Interviewer: Which residue stands out at this site?

Designer: A histidine at its edge. The target is a Rieske (2Fe-2S) protein from Micrococcales, possibly just one domain of it, and this histidine belongs to the family's cluster-binding motif. All the structures and binding effects here come from a prediction model, and none from a laboratory measurement.

Interviewer: The target sequence is: PGSSAPDSSAPRGQSGGSGADLVALSAVPVGGGVAAQDAAGRPLVVAQPKEGTIVAFSAICTHMGCTVAPQGGEFKCPCHGSVYALASGDNVSGPAPRPLAKVAVKVVKDKVVEA

The starting binder, a nanobody numbered straight along its chain, is: QVQLVETGGGSVQAGDSLTLSCAASERNLNIVQLGWYRQVPGKEREPVAALQVADGRTNYADSVEGRFTISRDNAKNTMYLRMSSLKPEDTAVYYCAAEVLTSGRRFDIYWGQGTQVTVSS

Co-folded model of the target and the binder:
Amino acid sequence: PGSSAPDSSAPRGQSGGSGADLVALSAVPVGGGVAAQDAAGRPLVVAQPKEGTIVAFSAICTHMGCTVAPQGGEFKCPCHGSVYALASGDNVSGPAPRPLAKVAVKVVKDKVVEA
Amino acid sequence: QVQLVETGGGSVQAGDSLTLSCAASERNLNIVQLGWYRQVPGKEREPVAALQVADGRTNYADSVEGRFTISRDNAKNTMYLRMSSLKPEDTAVYYCAAEVLTSGRRFDIYWGQGTQVTVSS
Repeated sequence: PGSSAPDSSAPRGQSGGSGADLVALSAVPVGGGVAAQDAAGRPLVVAQPKEGTIVAFSAICTHMGCTVAPQGGEFKCPCHGSVYALASGDNVSGPAPRPLAKVAVKVVKDKVVEA
Repeated sequence: QVQLVETGGGSVQAGDSLTLSCAASERNLNIVQLGWYRQVPGKEREPVAALQVADGRTNYADSVEGRFTISRDNAKNTMYLRMSSLKPEDTAVYYCAAEVLTSGRRFDIYWGQGTQVTVSS
């Protein structure tokens, strides 16, 4: 009983309440963000642009694939200085040609999890 | 502290191949990305190649796509940049870099000291 079927052993498209925890909600500063990684180890940034609003993005800079970090209410790439907006991931300045890829997240109890 | 050591640089002629190596001194870091960068005097350091540790995906600068290959040997804790069909414009100091997710929930980047590659026509 309780054993999973082979075809459903990878429920990534159906993640529910106990999906991969990214960070504690309390660890995400309002007006800022934190670095994290998904269950596969891919780098993410998780932000709280306004109290109660949680967003997440791939941390992979769209210019040349460097890892961006939350800084000063934005996401900044250390390689060529690309800057992305905290709330939307939109590229604001620097050489990056596209926004950061969005990652769907939700808050479950006191945790930010991948949806 | 992470120490990265590049080797394999040197002088070659256009059309030659060269492989750079980057050995890391630390094994207990949560490295999320590895990369190679290069710098020509008077210009900004530019990324050349990157490798995402979690899934092995790679990215390359347009100027080197199809000619350079980044790879990793986990058993030796070593990263490589294989450079083929070298051109004089590939002349630069090449740096390896490691990006680490720290327990403080930030990404740090560690750099090597660089190795010179010179390509003569």

How do they meet?

Designer: The nanobody's framework residues Tyr37 and Pro47 rest on the target loops carrying Met64, Cys66, Cys79 and that histidine, His80. CDR1 reaches the target's Gln37, Pro43 and Gly65, and CDR2 its Gly41, Arg42 and Ile60. CDR3 lies along the target strand from Val34 to Gln37 and also meets Thr67. Each round is compared with the incumbent, the best design so far.

Interviewer: The first round is L101S/R105K, both in CDR3. What happens?

Designer: It ranks far lower. In the incumbent, Leu101 lies against the target's Ala35, Ala36 and Gln37, while Arg105 leans on Val23 and Val34 and makes a backbone-to-backbone hydrogen bond with Ala35. The variant cannot be placed reliably, so its contacts are unknown. Serine may offer too little nonpolar surface, but the two mutations cannot be separated.

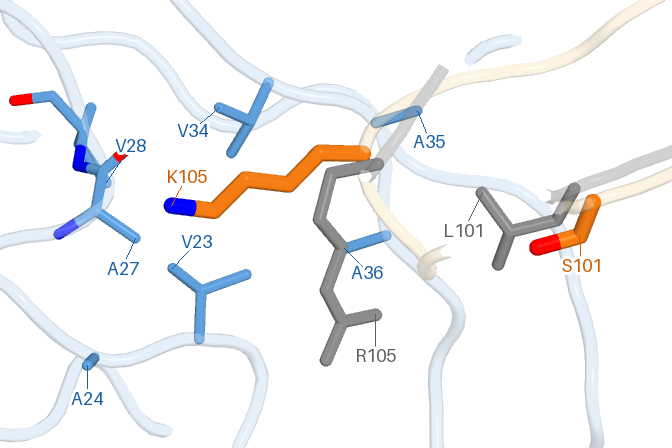
R105K and L101S are overlaid on the incumbent's pose near the target's Val23, Val34 and Ala35, with old side chains gray, new ones orange and target residues blue. Here and below, any dashes link polar atoms that lie close in one sampled model; the text goes by what most predictions agree on, which may be fewer bonds.

Interviewer: What about Q33L/L101Q?

Designer: That comes out behind in the prediction, with no dependable binding position. The binder's Gln33, in CDR1, hydrogen-bonds to the backbone of the target's Gly65, which a leucine side chain cannot do. Glutamine at 101 meanwhile brings a polar amide to the target's alanines. Either could contribute, and the starting design stays.

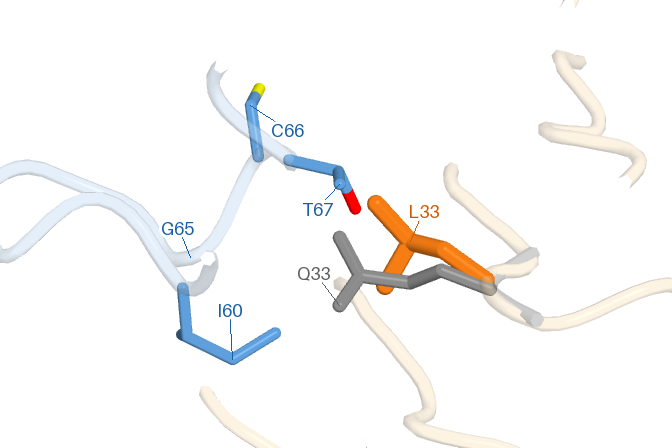
Q33L is overlaid on the incumbent's pose beside the target's Gly65, Cys66 and Thr67.

Interviewer: And L101V/R106W, in CDR3?

Designer: The pair is predicted to be very harmful. Valine is nonpolar but shorter than leucine, so it may not reach across the target strand. The binder's Arg106 only grazes the target's Ala35, and tryptophan adds a broad ring there. With the variant's placement uncertain, neither lost reach nor crowding is established.

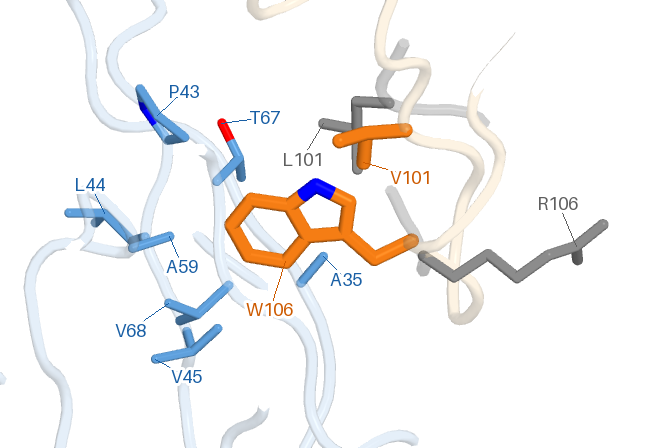
R106W and L101V appear with the target's Ala35, Pro43 and Thr67.

Interviewer: How does D55N/L101Q do?

Designer: It is expected to reduce affinity sharply, and no trustworthy complex emerges. Asp55, in CDR2, forms a salt bridge with the target's Arg42. Asparagine keeps the shape but removes the charge, which plausibly adds to any cost of replacing Leu101.

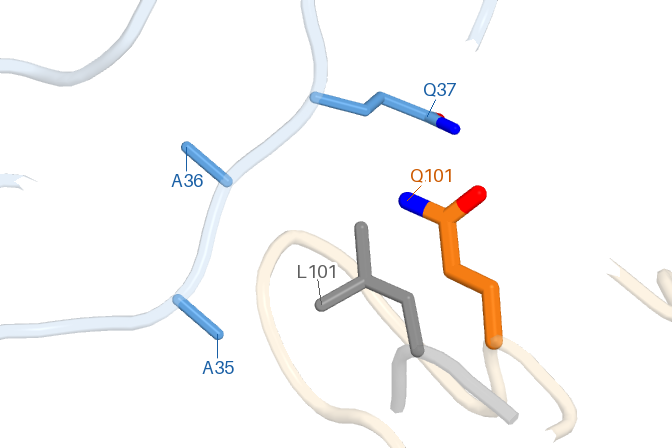
L101Q is overlaid on the incumbent's pose against the target's Ala35, Ala36 and Gln37.

Interviewer: Next is D55H/E99K, in CDR2 and CDR3.

Designer: It falls far behind in the prediction. The binder's Glu99 rests against the target's Thr67 and hydrogen-bonds to both its side chain and its backbone. Lysine reverses the charge and cannot accept hydrogen bonds, while histidine at 55 gives up the negative partner for Arg42. Those are likely costs, though the model finds no convincing arrangement to confirm them.

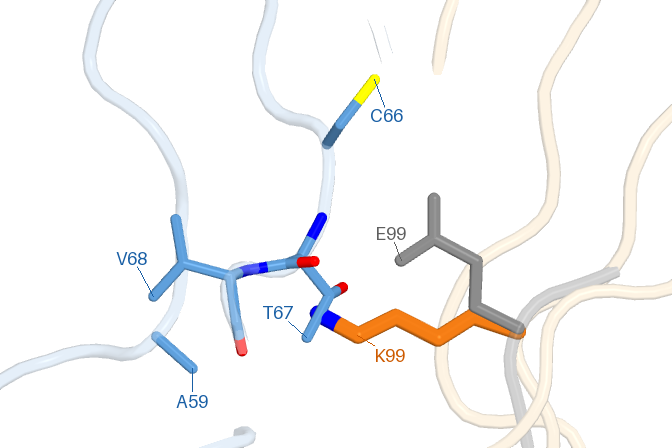
E99K is overlaid on the incumbent's pose near the target's Cys66, Thr67 and Val68.

Interviewer: What do you get from A54L/R105V?

Designer: A much lower ranking, and an unresolved binding position. Ala54, in CDR2, sits against the target's Gly41 and Arg42, where leucine may be too large. Valine at 105 could keep the backbone bond to Ala35, but may fall short of the target's Val23 and Val34.

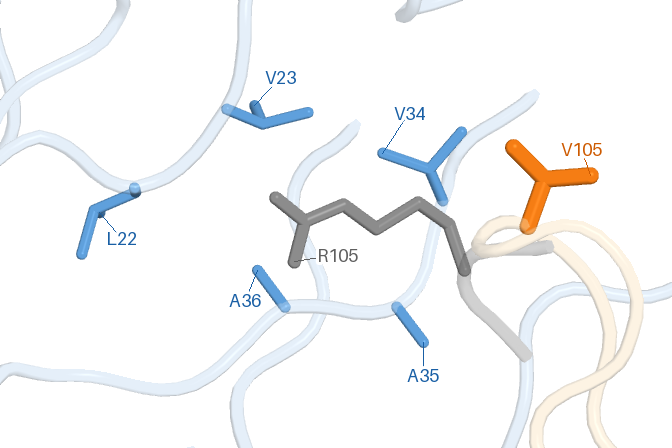
R105V is shown with the target's Val23, Val34 and Ala35.

Interviewer: And L101G/R105Y?

Designer: A large drop in affinity is expected. Glycine removes the side chain covering the target's Ala35 to Gln37 and may loosen CDR3. Tyrosine could in principle lie on the target's valines as arginine does, but the complex is too uncertain to judge it separately. The starting design remains the incumbent.

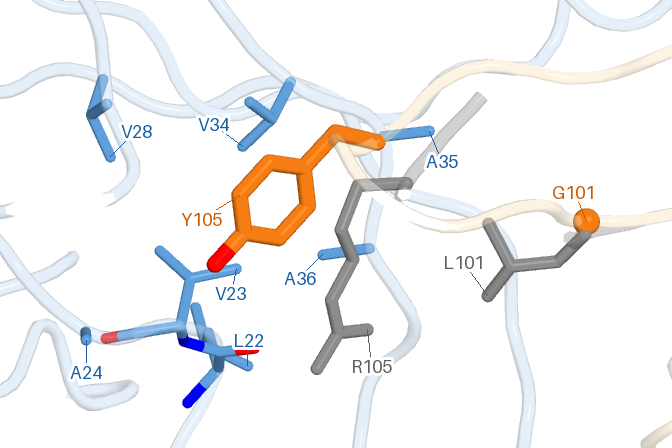
R105Y and L101G are overlaid on the incumbent's pose near the target's Val23, Val34 and Ala35.

Interviewer: What about L101M/F107W?

Designer: It ranks far lower, with no settled placement. Phe107, in CDR3, nestles among the target's Ala35, Pro43, Ala59 and Thr67. Both replacements are hydrophobic, but tryptophan is larger and methionine is unbranched and more flexible, so shape may matter as well as nonpolar character.

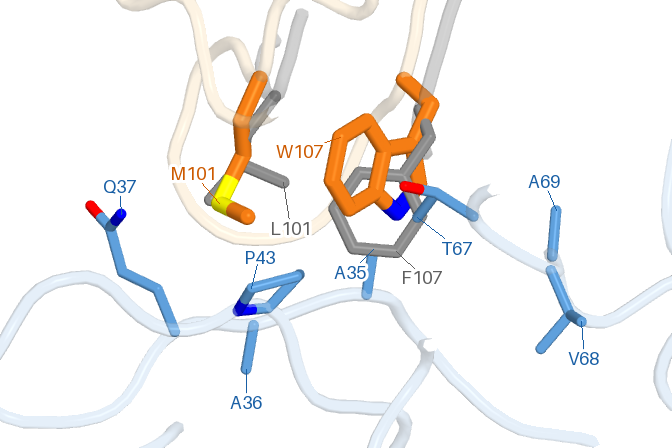
F107W and L101M are overlaid on the incumbent's pose by the target's Ala35, Gln37, Pro43 and Thr67.

Interviewer: Then comes L34M/R105Y, in CDR1 and CDR3.

Designer: This is predicted to be helpful and becomes the incumbent. Tyr105 keeps arginine's contacts with the target's Val23 and Val34 and the backbone bond to Ala35, and also reaches Ala27 in a helix. An aromatic ring plausibly suits that nonpolar patch. Binder position 34 has no persistent target contact with either residue, though it could act indirectly. The result also suggests that glycine was the main trouble in L101G/R105Y.

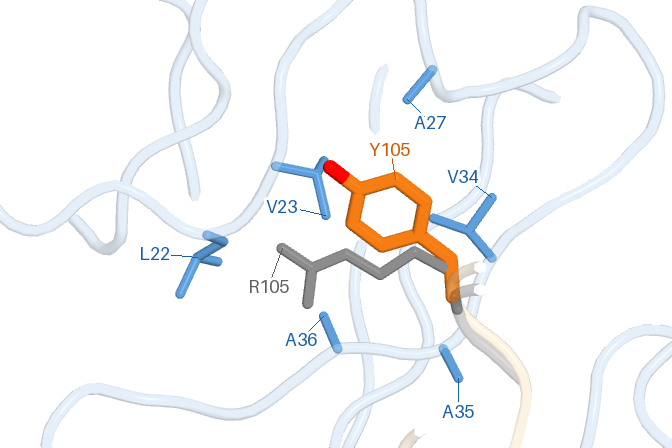
R105Y is shown beside the target's Val23, Ala27, Val34 and Ala35.

Interviewer: With those carried forward, how does A50P/F107G fare?

Designer: It comes out far behind in the prediction and cannot be positioned with confidence. Glycine takes away the whole ring that lies between the target's Ala35 and Pro43. Ala50, in CDR2, has no lasting target contact, but proline could distort the nanobody's own backbone.

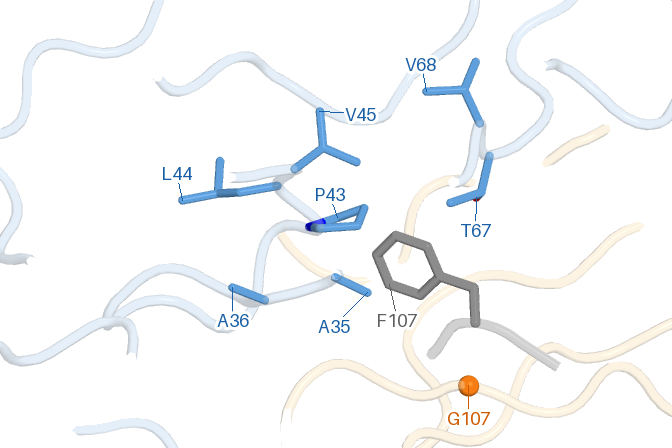
F107G is overlaid on the incumbent's pose among the target's Ala35, Pro43 and Thr67.

Interviewer: And L101Y/F107A?

Designer: That is predicted to be strongly harmful. It enlarges the side chain on the target's Ala35 to Gln37 and shrinks the one by Pro43 and Ala59. No reliable complex results, and I infer that extra bulk at 101 does not make up for a missing ring at 107.

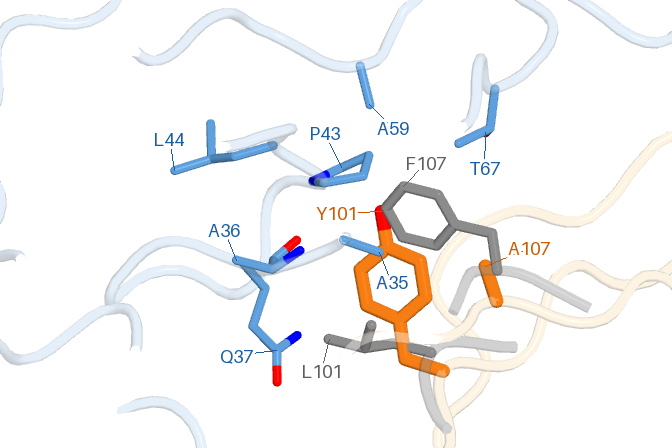
F107A and L101Y are overlaid on the incumbent's pose near the target's Ala35, Gln37, Pro43 and Ala59.

Interviewer: What happens with A54V/L101V?

Designer: Its ranking drops steeply, and its docking is unclear. Valine adds branching against the target's Gly41 and Arg42, and shortens the reach toward Ala36 and Gln37. Every replacement of Leu101 has lost so far, but always alongside another mutation, so the case for leucine is circumstantial.

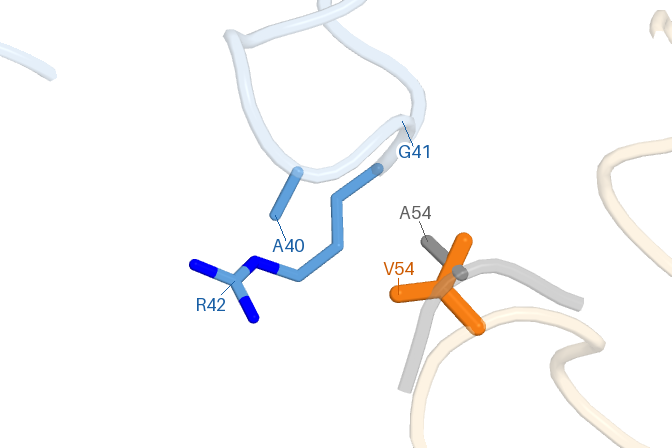
A54V appears next to the target's Ala40, Gly41 and Arg42.

Interviewer: How about R57I/E99D, in CDR2 and CDR3?

Designer: The pair is expected to enhance affinity, and both mutations are kept. In the incumbent, Glu99 hydrogen-bonds to the target's Thr67 and rests against it. The shorter Asp99 keeps the bond but loses the packing. Neither arginine nor isoleucine at binder position 57 contacts the target consistently. The contacts do not explain the gain, though they suggest a shorter acid is enough for Thr67.

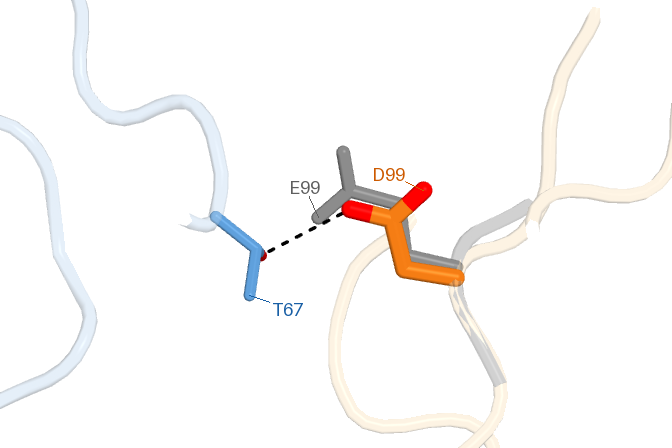
E99D is shown with the target's Thr67.

Interviewer: Next, V32A/F107L.

Designer: It lands well behind in the prediction, by a large margin and without a credible binding position. Val32, in CDR1, and Phe107 both press on the target's Pro43. Shrinking both may leave that proline poorly covered, and leucine lacks the flat aromatic face that often suits a proline ring.

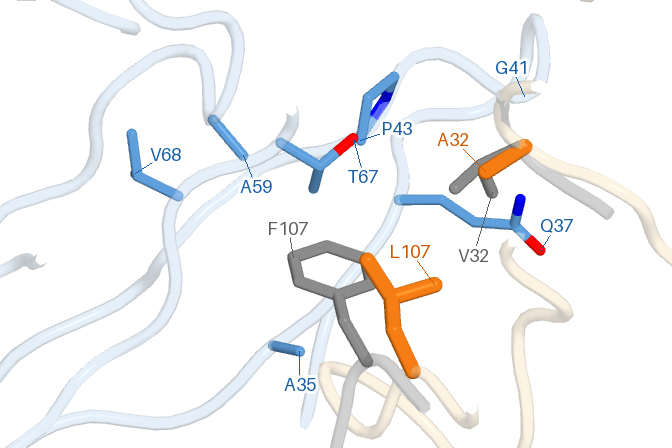
F107L and V32A are overlaid on the incumbent's pose around the target's Ala35, Pro43 and Ala59.

Interviewer: And D55L/F107W?

Designer: It ranks far lower, although its contacts can be read. Trp107 keeps phenylalanine's partners, adds the target's Ala69 and hydrogen-bonds to the backbone of Val68. Leu55 lies against the target's Arg42, which Asp55 only brushes in this incumbent, while the binder's Ala54 loses its contact with that arginine. The lost charge or a shift to fit the larger ring might be responsible. Added contacts evidently need not improve a prediction.

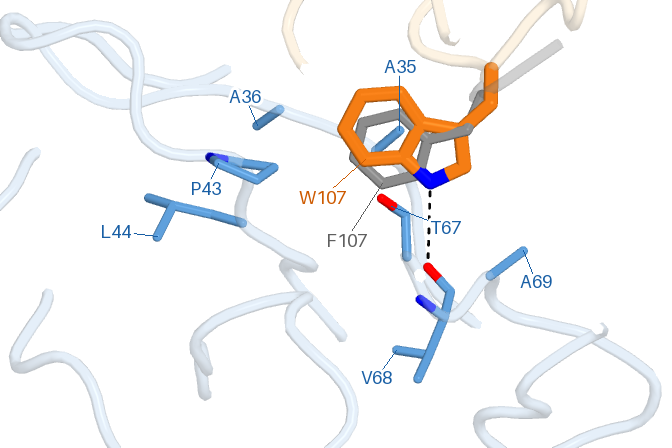
F107W is shown among the target's Ala35, Pro43, Thr67, Val68 and Ala69.

Interviewer: What about L29S/Q33K, both in CDR1?

Designer: It comes out ahead in the prediction and takes over as incumbent. Leu29 has no regular target contact, whereas Ser29 hydrogen-bonds through its backbone to the target's Gln37, and the binder's Asn30 loses its bond to that residue. Gln33 bonds to the target's Gly65 backbone and Thr67 and lies on Cys66, but Lys33 only skims them. CDR1 may be settling differently, yet the contacts alone do not account for the improvement.

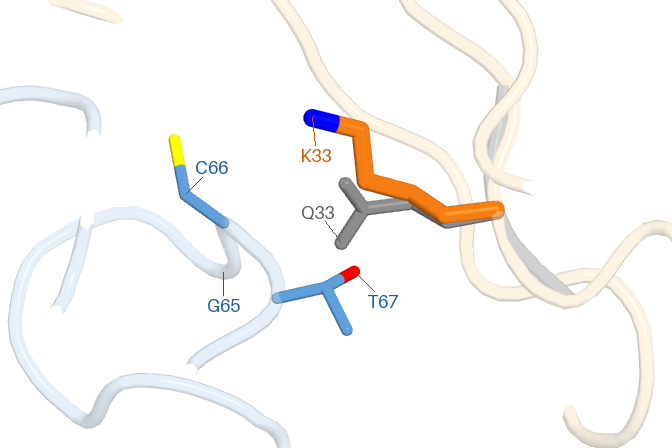
Q33K is shown by the target's Gly65, Cys66 and Thr67, with the old binder overlaid on the new pose.

Interviewer: How does Q52F/D99S compare?

Designer: It is expected to reduce affinity greatly. In the incumbent, Gln52 of CDR2 rests on the target's Ile60 and hydrogen-bonds to the Gly65 backbone, while Asp99 bonds to Thr67. Phenylalanine cannot make the first bond, and serine may be too short for the second. That remains inference, since the variant's placement is doubtful.

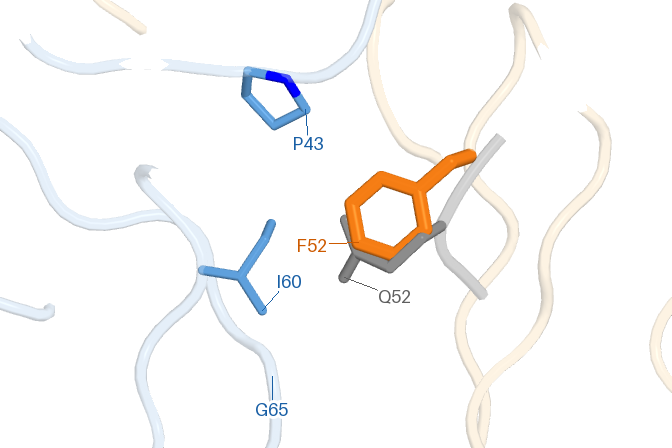
Q52F appears with the target's Pro43, Ile60 and Gly65.

Interviewer: And S29H/Q52N?

Designer: The pair is predicted to be very harmful. His29 loses Ser29's backbone bond to the target's Gln37 and finds no stable substitute. Asn52, a carbon shorter than glutamine, loses the Gly65 bond and only just reaches Ile60. The binder's Lys33 picks up a bond to the Gly65 backbone, apparently without making up the difference.

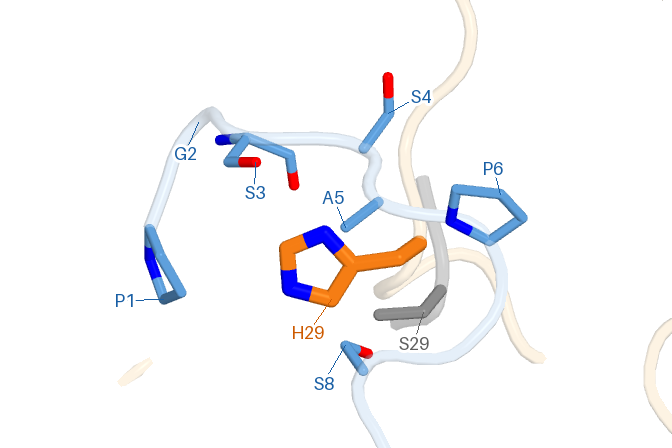
S29H is shown with the target's N-terminal residues, including Pro1, Ser3 and Pro6.

Interviewer: What does S103I/F107R do, in CDR3?

Designer: It ranks much lower, with no believable arrangement of the chains. The binder's Ser103 has no sustained target contact to lose. Arginine at 107 brings a charge to the largely nonpolar patch around the target's Ala35, Pro43 and Ala59, making it the likelier cause, though it is not tested alone.

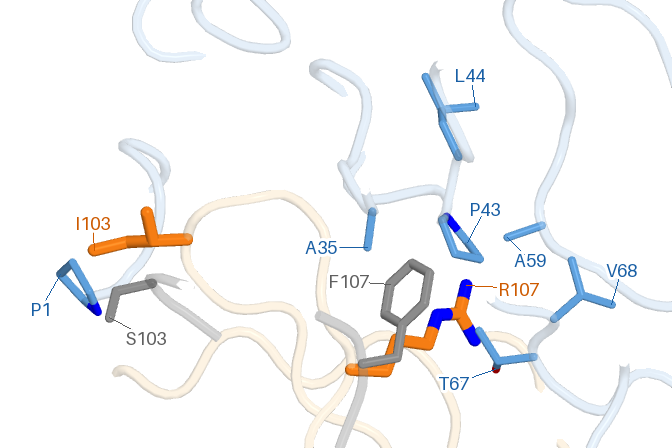
F107R and S103I are overlaid on the incumbent's pose near the target's Ala35, Pro43, Ala59 and Thr67.

Interviewer: Which design is best overall?

Designer: The one carrying L29S/Q33K/L34M/R57I/E99D/R105Y. It ranks far higher than the start, and its interface is predicted with confidence.

Its sequence is: QVQLVETGGGSVQAGDSLTLSCAASERNSNIVKMGWYRQVPGKEREPVAALQVADGITNYADSVEGRFTISRDNAKNTMYLRMSSLKPEDTAVYYCAADVLTSGYRFDIYWGQGTQVTVSS

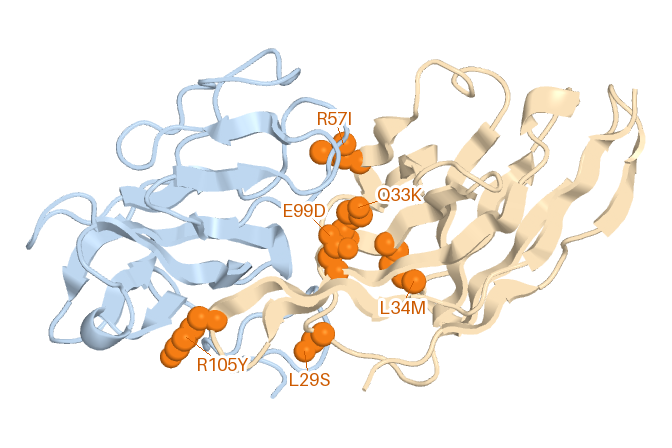
The whole final complex shows the target in pale blue and the binder in pale orange, with side chains that differ from the start as orange spheres.

Interviewer: So what does this target want from a binder?

Designer: The predictions favor well-fitted nonpolar side chains in CDR3: Leu101 along the target's Ala35 to Gln37, Phe107 among Ala35, Pro43, Ala59 and Thr67, and Tyr105 over Val23, Ala27 and Val34, with its backbone bonded to Ala35. The binder's Val32 helps cover Pro43, and a small Ala54 fits against Gly41 and Arg42. Its Tyr37, Pro47, Asn59 and Ala61 cover the target's Met64, Cys79 and His80 between them, though no round varies them.

Around that core, they favor an acid at 99 for Thr67, Asp55 for a salt bridge with Arg42, Gln52 long enough to reach the Gly65 backbone, and Ser29 with its backbone bonded to Gln37. They argue against replacing Leu101 or Phe107, even with other hydrophobic residues, enlarging Ala54, shortening Gln52, or removing the acids at 55 and 99. Since every mutation comes in a pair, these preferences are inferred from patterns, and the firmest are those that recur with different partners, at 101 and 107.